# Side-chain swaps in a nanobody designed against a HAD-IB family hydrolase

The target was a HAD-IB family hydrolase from Desulfobulbales.

Target sequence: MNLALFDFDGTISNRDSFVLFSRYLNPQKFMLATIALSPRIGGYLCGWYANYRLKEDFLGRLYGGRTRAEVDQKASAFCKDVLPTIVRGPALARIRAHQEEGDTVVVVSATPRLVLEPWCRTMGLDIIATELEVDEQLRLTGKIHGLNCWGEEKVVRISARFDLKSYDQISAYGDSKGDLPMLRLAGSGRSHFKPFRQQ

Starting nanobody, numbered sequentially along the chain: EVQLVESGGGLVQPGGSLRLSCAASDYLRGALYMGWYRQAPGKGREFVAAIFLGGLLVYADSVKGRFTISRDNSKNTVYLQMNSLRAEDTAVYYCAAQRSLNDPDTYWGQGTQVTVSS

Folding the sequences together gives this model.
Amino acid sequence: MNLALFDFDGTISNRDSFVLFSRYLNPQKFMLATIALSPRIGGYLCGWYANYRLKEDFLGRLYGGRTRAEVDQKASAFCKDVLPTIVRGPALARIRAHQEEGDTVVVVSATPRLVLEPWCRTMGLDIIATELEVDEQLRLTGKIHGLNCWGEEKVVRISARFDLKSYDQISAYGDSKGDLPMLRLAGSGRSHFKPFRQQ
Amino acid sequence: EVQLVESGGGLVQPGGSLRLSCAASDYLRGALYMGWYRQAPGKGREFVAAIFLGGLLVYADSVKGRFTISRDNSKNTVYLQMNSLRAEDTAVYYCAAQRSLNDPDTYWGQGTQVTVSS
Repeated sequence: MNLALFDFDGTISNRDSFVLFSRYLNPQKFMLATIALSPRIGGYLCGWYANYRLKEDFLGRLYGGRTRAEVDQKASAFCKDVLPTIVRGPALARIRAHQEEGDTVVVVSATPRLVLEPWCRTMGLDIIATELEVDEQLRLTGKIHGLNCWGEEKVVRISARFDLKSYDQISAYGDSKGDLPMLRLAGSGRSHFKPFRQQ
Repeated sequence: EVQLVESGGGLVQPGGSLRLSCAASDYLRGALYMGWYRQAPGKGREFVAAIFLGGLLVYADSVKGRFTISRDNSKNTVYLQMNSLRAEDTAVYYCAAQRSLNDPDTYWGQGTQVTVSS
């Protein structure tokens, strides 16, 4: 029995699902959030402003105060109508090949779980992703719960969920610097960097 | 790997015009942010103009009214139309992109030289 680990954005998809969903959720508030954050983007590009701090500011402006149920409904619609249009055919074929071999297939993403989870459920995939904080009234606070699922945190989260030694082989698929720690989990010849581009 | 390719630079007289292009790879299609920065010799990189997903346009005060940023989504290309050029606009112009808030990396092109001289 093998384990197959897939980054989503840029690997399975040809576009960023978090940005697309954020716009889908409320295009007007998306525009207002980008206006409000534009001065900070200059600081980020020059290395003066931490990326996850910018991400939480964006989440606060767009997601904060919304009920989890409201956002889940939008995510289900997004996963039905939009997400399939950005999924790469070769990535789907590789996922199905792993499933046909009886492998456990896991999406490991910095995109919030709520965005991708309906699609992963439909496809029969496990998911490890960034978690968003929810308050006692079941509203999103606009903050990340725990750490962003990126870089070494991907390995921490994978290792906490799966007993890696119990698998015969590990395959990993990623396309950015944030995937390098996950890719190092893969066995010889099973680490795939940028595998589905231009397909 | 090359993600952004600038073109359209050159030598131009004061008051003249140039149009810069920045072709982006498919990886950067639908990016949150695409923009232009410039760097004169011995100086730091300075913001020029940007276009955000959703159509918001932002300009540095020094170029407002003279430069126009635009995007052709079908070609995945961003343009900078530079009019009324001045000697102070002489620099290497870089295209930059931020793919999303999930990706902490900023992608930079190799730059294109703009020289404004009589």

All structures and changes in binding described here were computed, and none was measured.

Round 1. Carrying R99L, N102S and D103S in CDR3, the binder formed a predicted interaction with the target that roughly matched that of the starting design. L99 rested against target D16, whereas arginine had hydrogen-bonded to the backbone of target D9. S102 stayed against target F18 and A110 but traded hydrogen bonds to target K55 and T111 for one from its backbone to target N148. Position 103, previously almost out of contact, bonded through its backbone to target K55. The pose shifted, with gains and losses apparently in balance, and the starting design remained the parent.

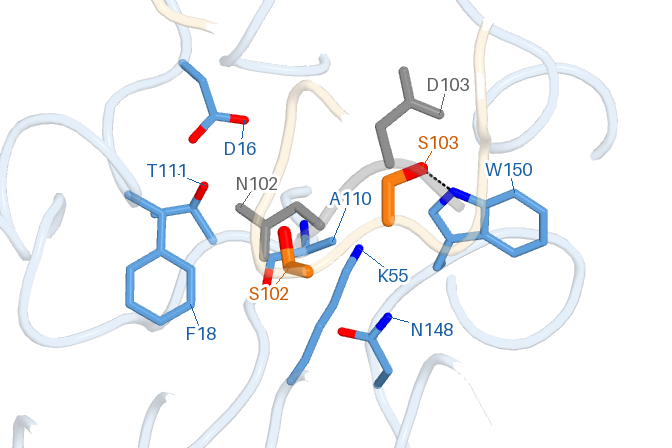
N102S and D103S near target F18, K55, A110 and N148, with old side chains in gray, new ones in orange and target residues in blue. Here and below, any dashes link polar atoms that lie close in one sampled model; the text goes by what most predictions agree on, which may be fewer bonds.

Round 2. The CDR3 swaps S100P, N102F and D105E were computed against the parent, and the outcome was positive for binding. P100 gave up a hydrogen bond to target D16 and lay against target D16 and V19. F102 lost the asparagine's hydrogen bonds but reached beyond target F18 and A110 to L59, P112, T130, I144 and N148. E105 formed a salt bridge with target K177, which the shorter aspartate had only grazed. Filling a largely nonpolar pocket with a ring plausibly helped, although the pose moved and the swaps were not separated here. This variant became the parent.

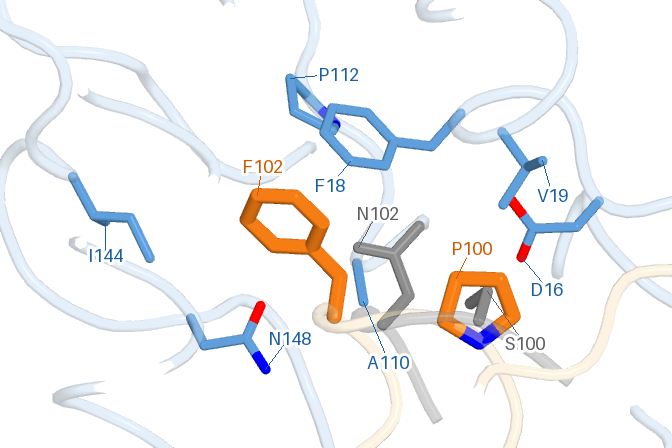
N102F and S100P with target D16, F18, V19, A110, P112 and I144.

Round 3. In the presence of F102N alone, predicted binding appeared greatly diminished. Restoring asparagine removed the ring from the pocket lined by target F18, L59 and P112, and the binder could no longer be placed reliably. A small polar amide was probably a poor substitute for that nonpolar bulk. F102 was kept.

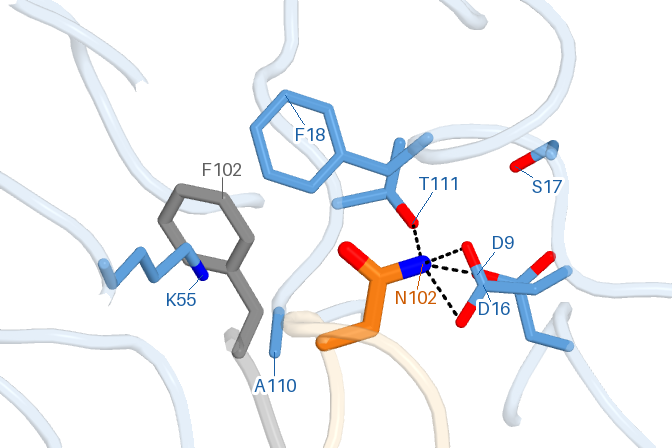
F102N with target F18, K55, A110 and T111.

Round 4. Carrying L101Q in CDR3, the binder formed a modelled interaction far weaker than the parent's. The leucine had lain against target K55 and F58, and the glutamine variant yielded no dependable pose. An aromatic ring and the aliphatic stem of a lysine would be expected to suit a hydrocarbon neighbor better than an amide. The parent was retained.

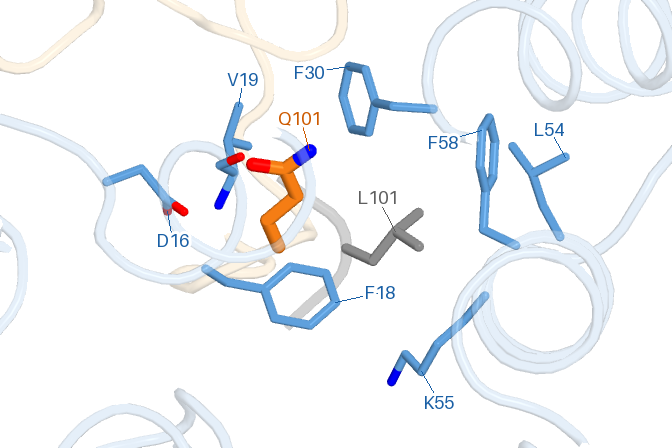
L101Q near target L54, K55 and F58, with the variant superimposed on the parent's pose.

Round 5. R29E in CDR1, L56V in CDR2 and D103S in CDR3 were computed against the parent, with a negative outcome for binding. E29 removed a positive charge from beside target R15 but scarcely reached that residue. V56 met target T34 in place of S38 and I41, and S103 lost the aspartate's hydrogen bond to target W150. In the shifted pose, binder F52 also left target F58. These losses may have outweighed any relief of charge repulsion, and none of the swaps was kept.

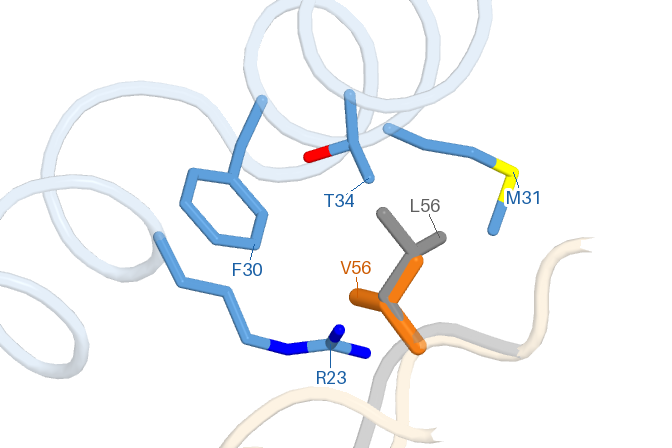
L56V near target F30, M31 and T34, with the parent superimposed on the new pose.

Round 6. With P100S, F102D and E105D present, predicted binding appeared sharply reduced. The swaps removed the proline beside target V19, the ring in the pocket and the glutamate paired with target K177, and no trustworthy pose emerged. Replacing the ring with a carboxylate was a likely cause in light of round 3, although the other two swaps could not be judged separately. The parent was unchanged.

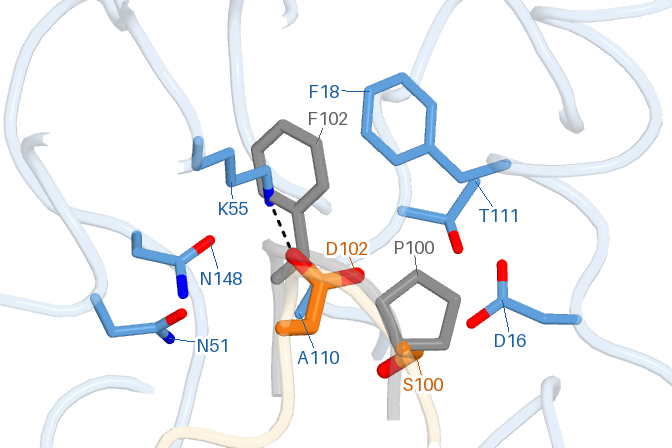
F102D and P100S with target D16, F18, K55 and A110.

Round 7. Carrying F52L and L56V in CDR2 together with F102K, the binder was predicted to interact far more weakly than the parent. Binder F52 had contacted target I41 and F58, and binder L56 had contacted target S38 and I41. The variant's placement was too uncertain to assign new contacts. Smaller CDR2 side chains may have covered that helical surface less well, and a charged lysine probably suited the nonpolar pocket poorly. All three swaps were dropped.

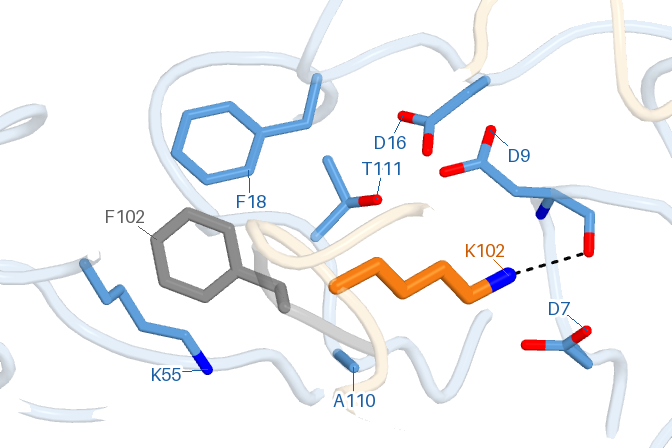
F102K with target D7, D9, D16, F18 and K55.

Round 8. Y27F, L53G and R99A, one in each CDR, were computed against the parent, and the outcome was strongly negative for binding. Binder Y27 had only brushed the target, while L53 had leaned on target F30 and R99 had hydrogen-bonded to the backbone of target D9. No reliable complex was obtained. Stripping two contacting side chains could explain the result, but the cost could not be assigned to any one swap. The parent stood.

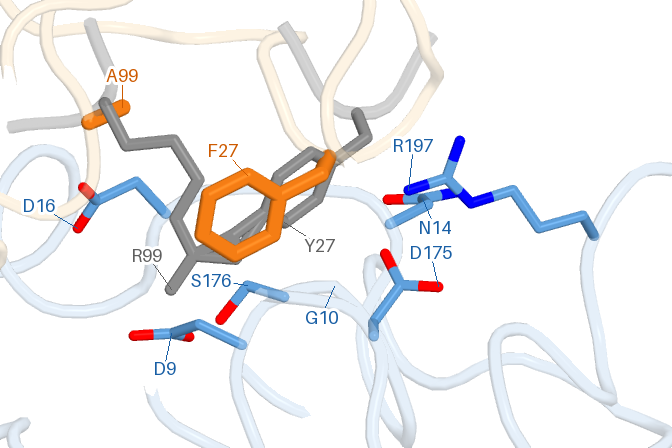
Y27F and R99A with target D9, G10, D175 and R197.

Round 9. In the presence of Y33V in CDR1, modelled binding appeared diminished. Tyrosine had spanned target Y44 and L45, whereas valine reached only L45. Binder F47 also lost target L45 and C46, and binder F52 lost target F58. New contacts, including a salt bridge from binder R99 to target D16, apparently did not offset the looser nonpolar packing. Y33 was kept.

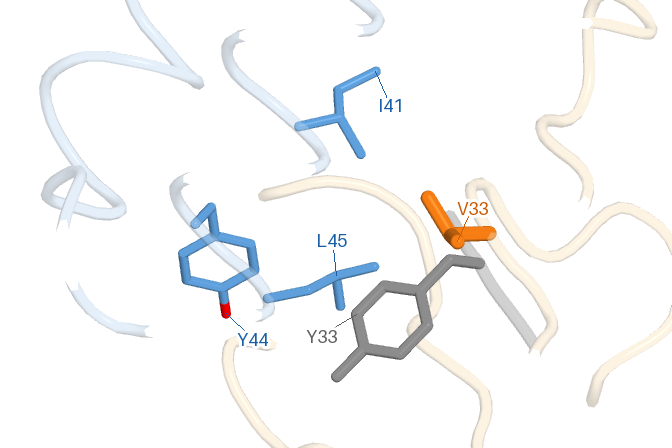
Y33V with target I41, Y44 and L45.

Round 10. Carrying G54L in CDR2, the binder formed a predicted interaction stronger than the parent's. Glycine had made no consistent contact, whereas leucine settled against target F30 and M31, probably covering nonpolar helix surface that had been left open. Binder Q98 also gained contact with target Y44, and binder E105 gained a hydrogen bond to the backbone of target K177. The variant became the parent.

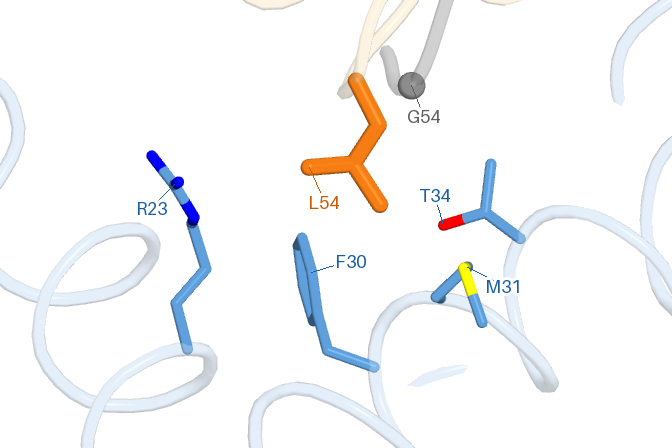
G54L with target R23, F30, M31 and T34.

Round 11. Y107F in CDR3 was computed against the parent, and the outcome was essentially flat for binding. Tyrosine had only skimmed target S176, and phenylalanine had no persistent partner. The hydroxyl therefore seemed to contribute little at this peripheral position. The swap was not adopted.

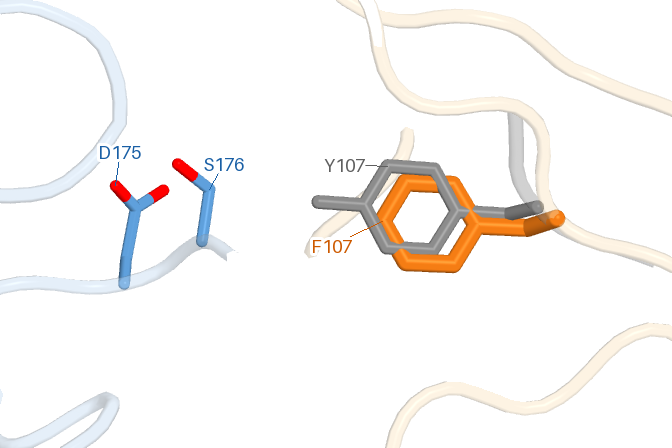
Y107F with target D175 and S176.

Round 12. In the presence of D103S alone, predicted binding appeared much reduced. The aspartate had hydrogen-bonded to target W150, and with serine the binder found no well-defined pose. The shorter, neutral side chain presumably could not sustain that bond. The same swap had been tolerated among those of round 1, perhaps because D103 had not yet engaged target W150. D103 was retained.

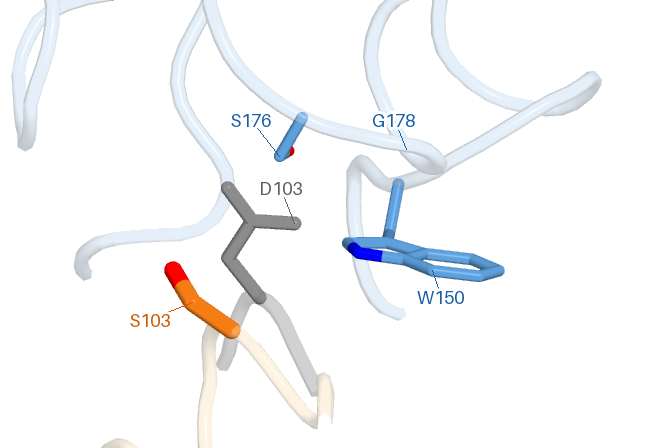
D103S with target W150, S176 and G178.

Round 13. Carrying P100S alone, the binder formed a computed interaction far stronger than the parent's. Serine, the starting residue, replaced proline's packing against target D16 and V19 with a hydrogen bond to D16, whose carboxylate is a natural partner for a hydroxyl. Binder L101 gained a bond from its backbone to target N51 and contact with target L54, while binder Y27 bonded to target D175. Removing the rigid proline may have let the loops seat better, which suggested that round 2 had advanced despite S100P. This variant became the parent.

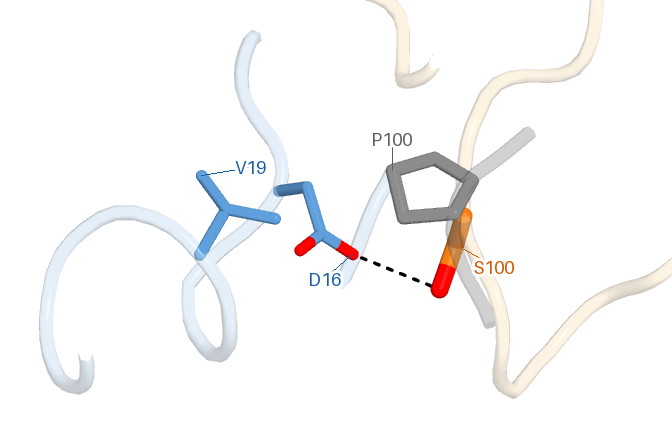
P100S with target D16 and V19.

Round 14. F102N was computed against this serine-bearing parent, with a strongly negative outcome for binding. Asparagine hydrogen-bonded to target K55 and T111 and still touched target A110, but lost the ring's contacts with target F18, L59, P112 and T130. The pose shifted, breaking the links from binder E1 to target R197 and from binder Y27 to target D175. Polar bonds apparently could not make up for leaving the pocket unfilled, and F102 stayed.

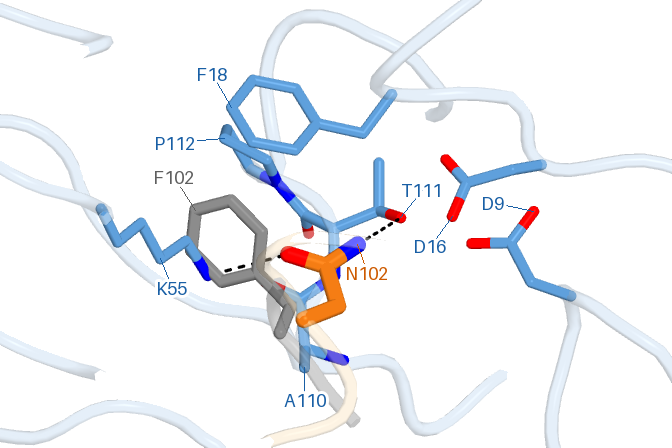
F102N with target F18, K55, A110, T111 and P112.

Round 15. With Y27V in CDR1 and A50H and L53F in CDR2, predicted binding appeared greatly diminished. H50 gained contact with target I41, and F53 added target R23 to the leucine's partners, target V19 and F30. V27, however, hardly reached the target, whereas tyrosine had lain against target G10, D175 and R197 and hydrogen-bonded to D175. Framework residues Y37 and F47 of the binder also lost contacts around target L45. Either loss could have contributed, and the parent was kept.

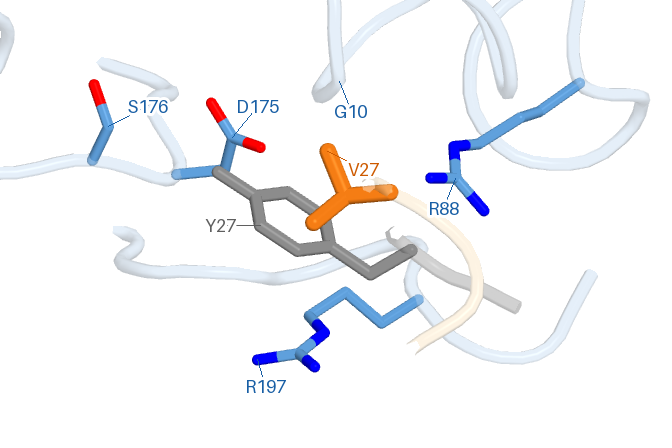
Y27V with target G10, R88, D175 and R197.

Round 16. Carrying Y27H alone, the binder formed a predicted interaction far weaker than the parent's. Histidine made only glancing contact with target D175, K194 and R197, and the tyrosine's hydrogen bonds to the side chain and backbone of D175 were gone. A new salt bridge from binder D26 to target R88 did not compensate. Like valine, histidine was probably too short to take the place of the phenol. Y27 was retained.

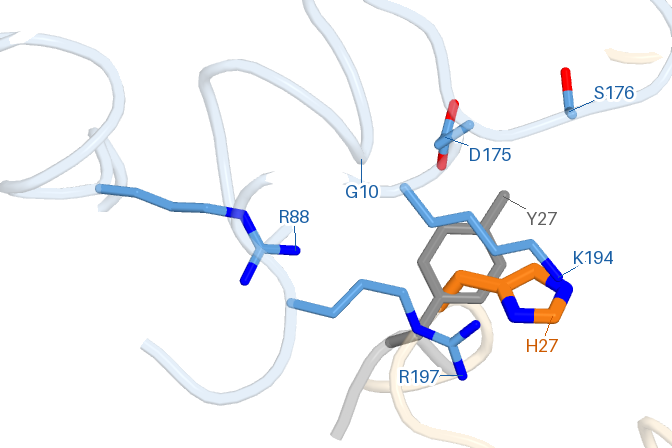
Y27H with target G10, D175, K194 and R197.

The best design overall came from round 13. It differed from the start by G54L, N102F and D105E and was predicted to bind far better, with a confidently modelled interface.

Final sequence: EVQLVESGGGLVQPGGSLRLSCAASDYLRGALYMGWYRQAPGKGREFVAAIFLLGLLVYADSVKGRFTISRDNSKNTVYLQMNSLRAEDTAVYYCAAQRSLFDPETYWGQGTQVTVSS

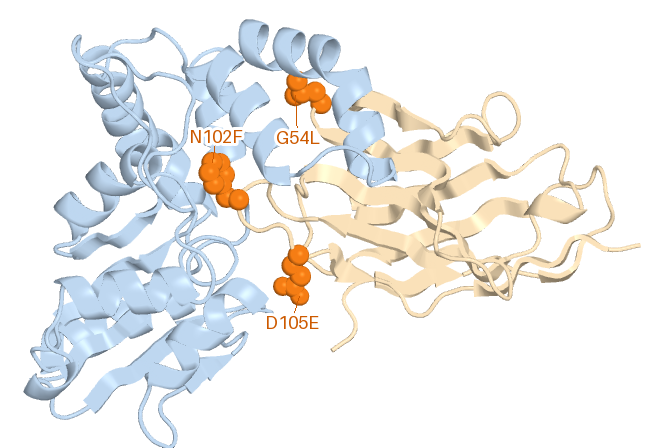
The whole final complex, with the target in pale blue, the binder in pale orange and side chains that differ from the start as orange spheres.

The predictions favored a binder anchored through CDR3. Phenylalanine at 102 filled the pocket formed by target F18, L59, A110, P112 and T130, and leucine at 101 lay against target L54, K55 and F58. These nonpolar anchors were best flanked by polar residues, with serine at 100 bonding to target D16 and aspartate at 103 bonding to target W150 and S176. Glutamate at 105 reached target K177, although its contribution was never isolated.

Outside CDR3, the predictions favored tyrosine at 27 to bond with target D175, tyrosine over valine at 33 beside target L45, and leucine at 54 to cover target F30 and M31. Binder F52, L53 and L56 added nonpolar packing on the target's helices but were changed only in combination. The predictions argued against replacing either CDR3 anchor with a polar or charged residue, placing proline at 100, or shortening the side chains at 27, 33 and 103 once they had engaged the target.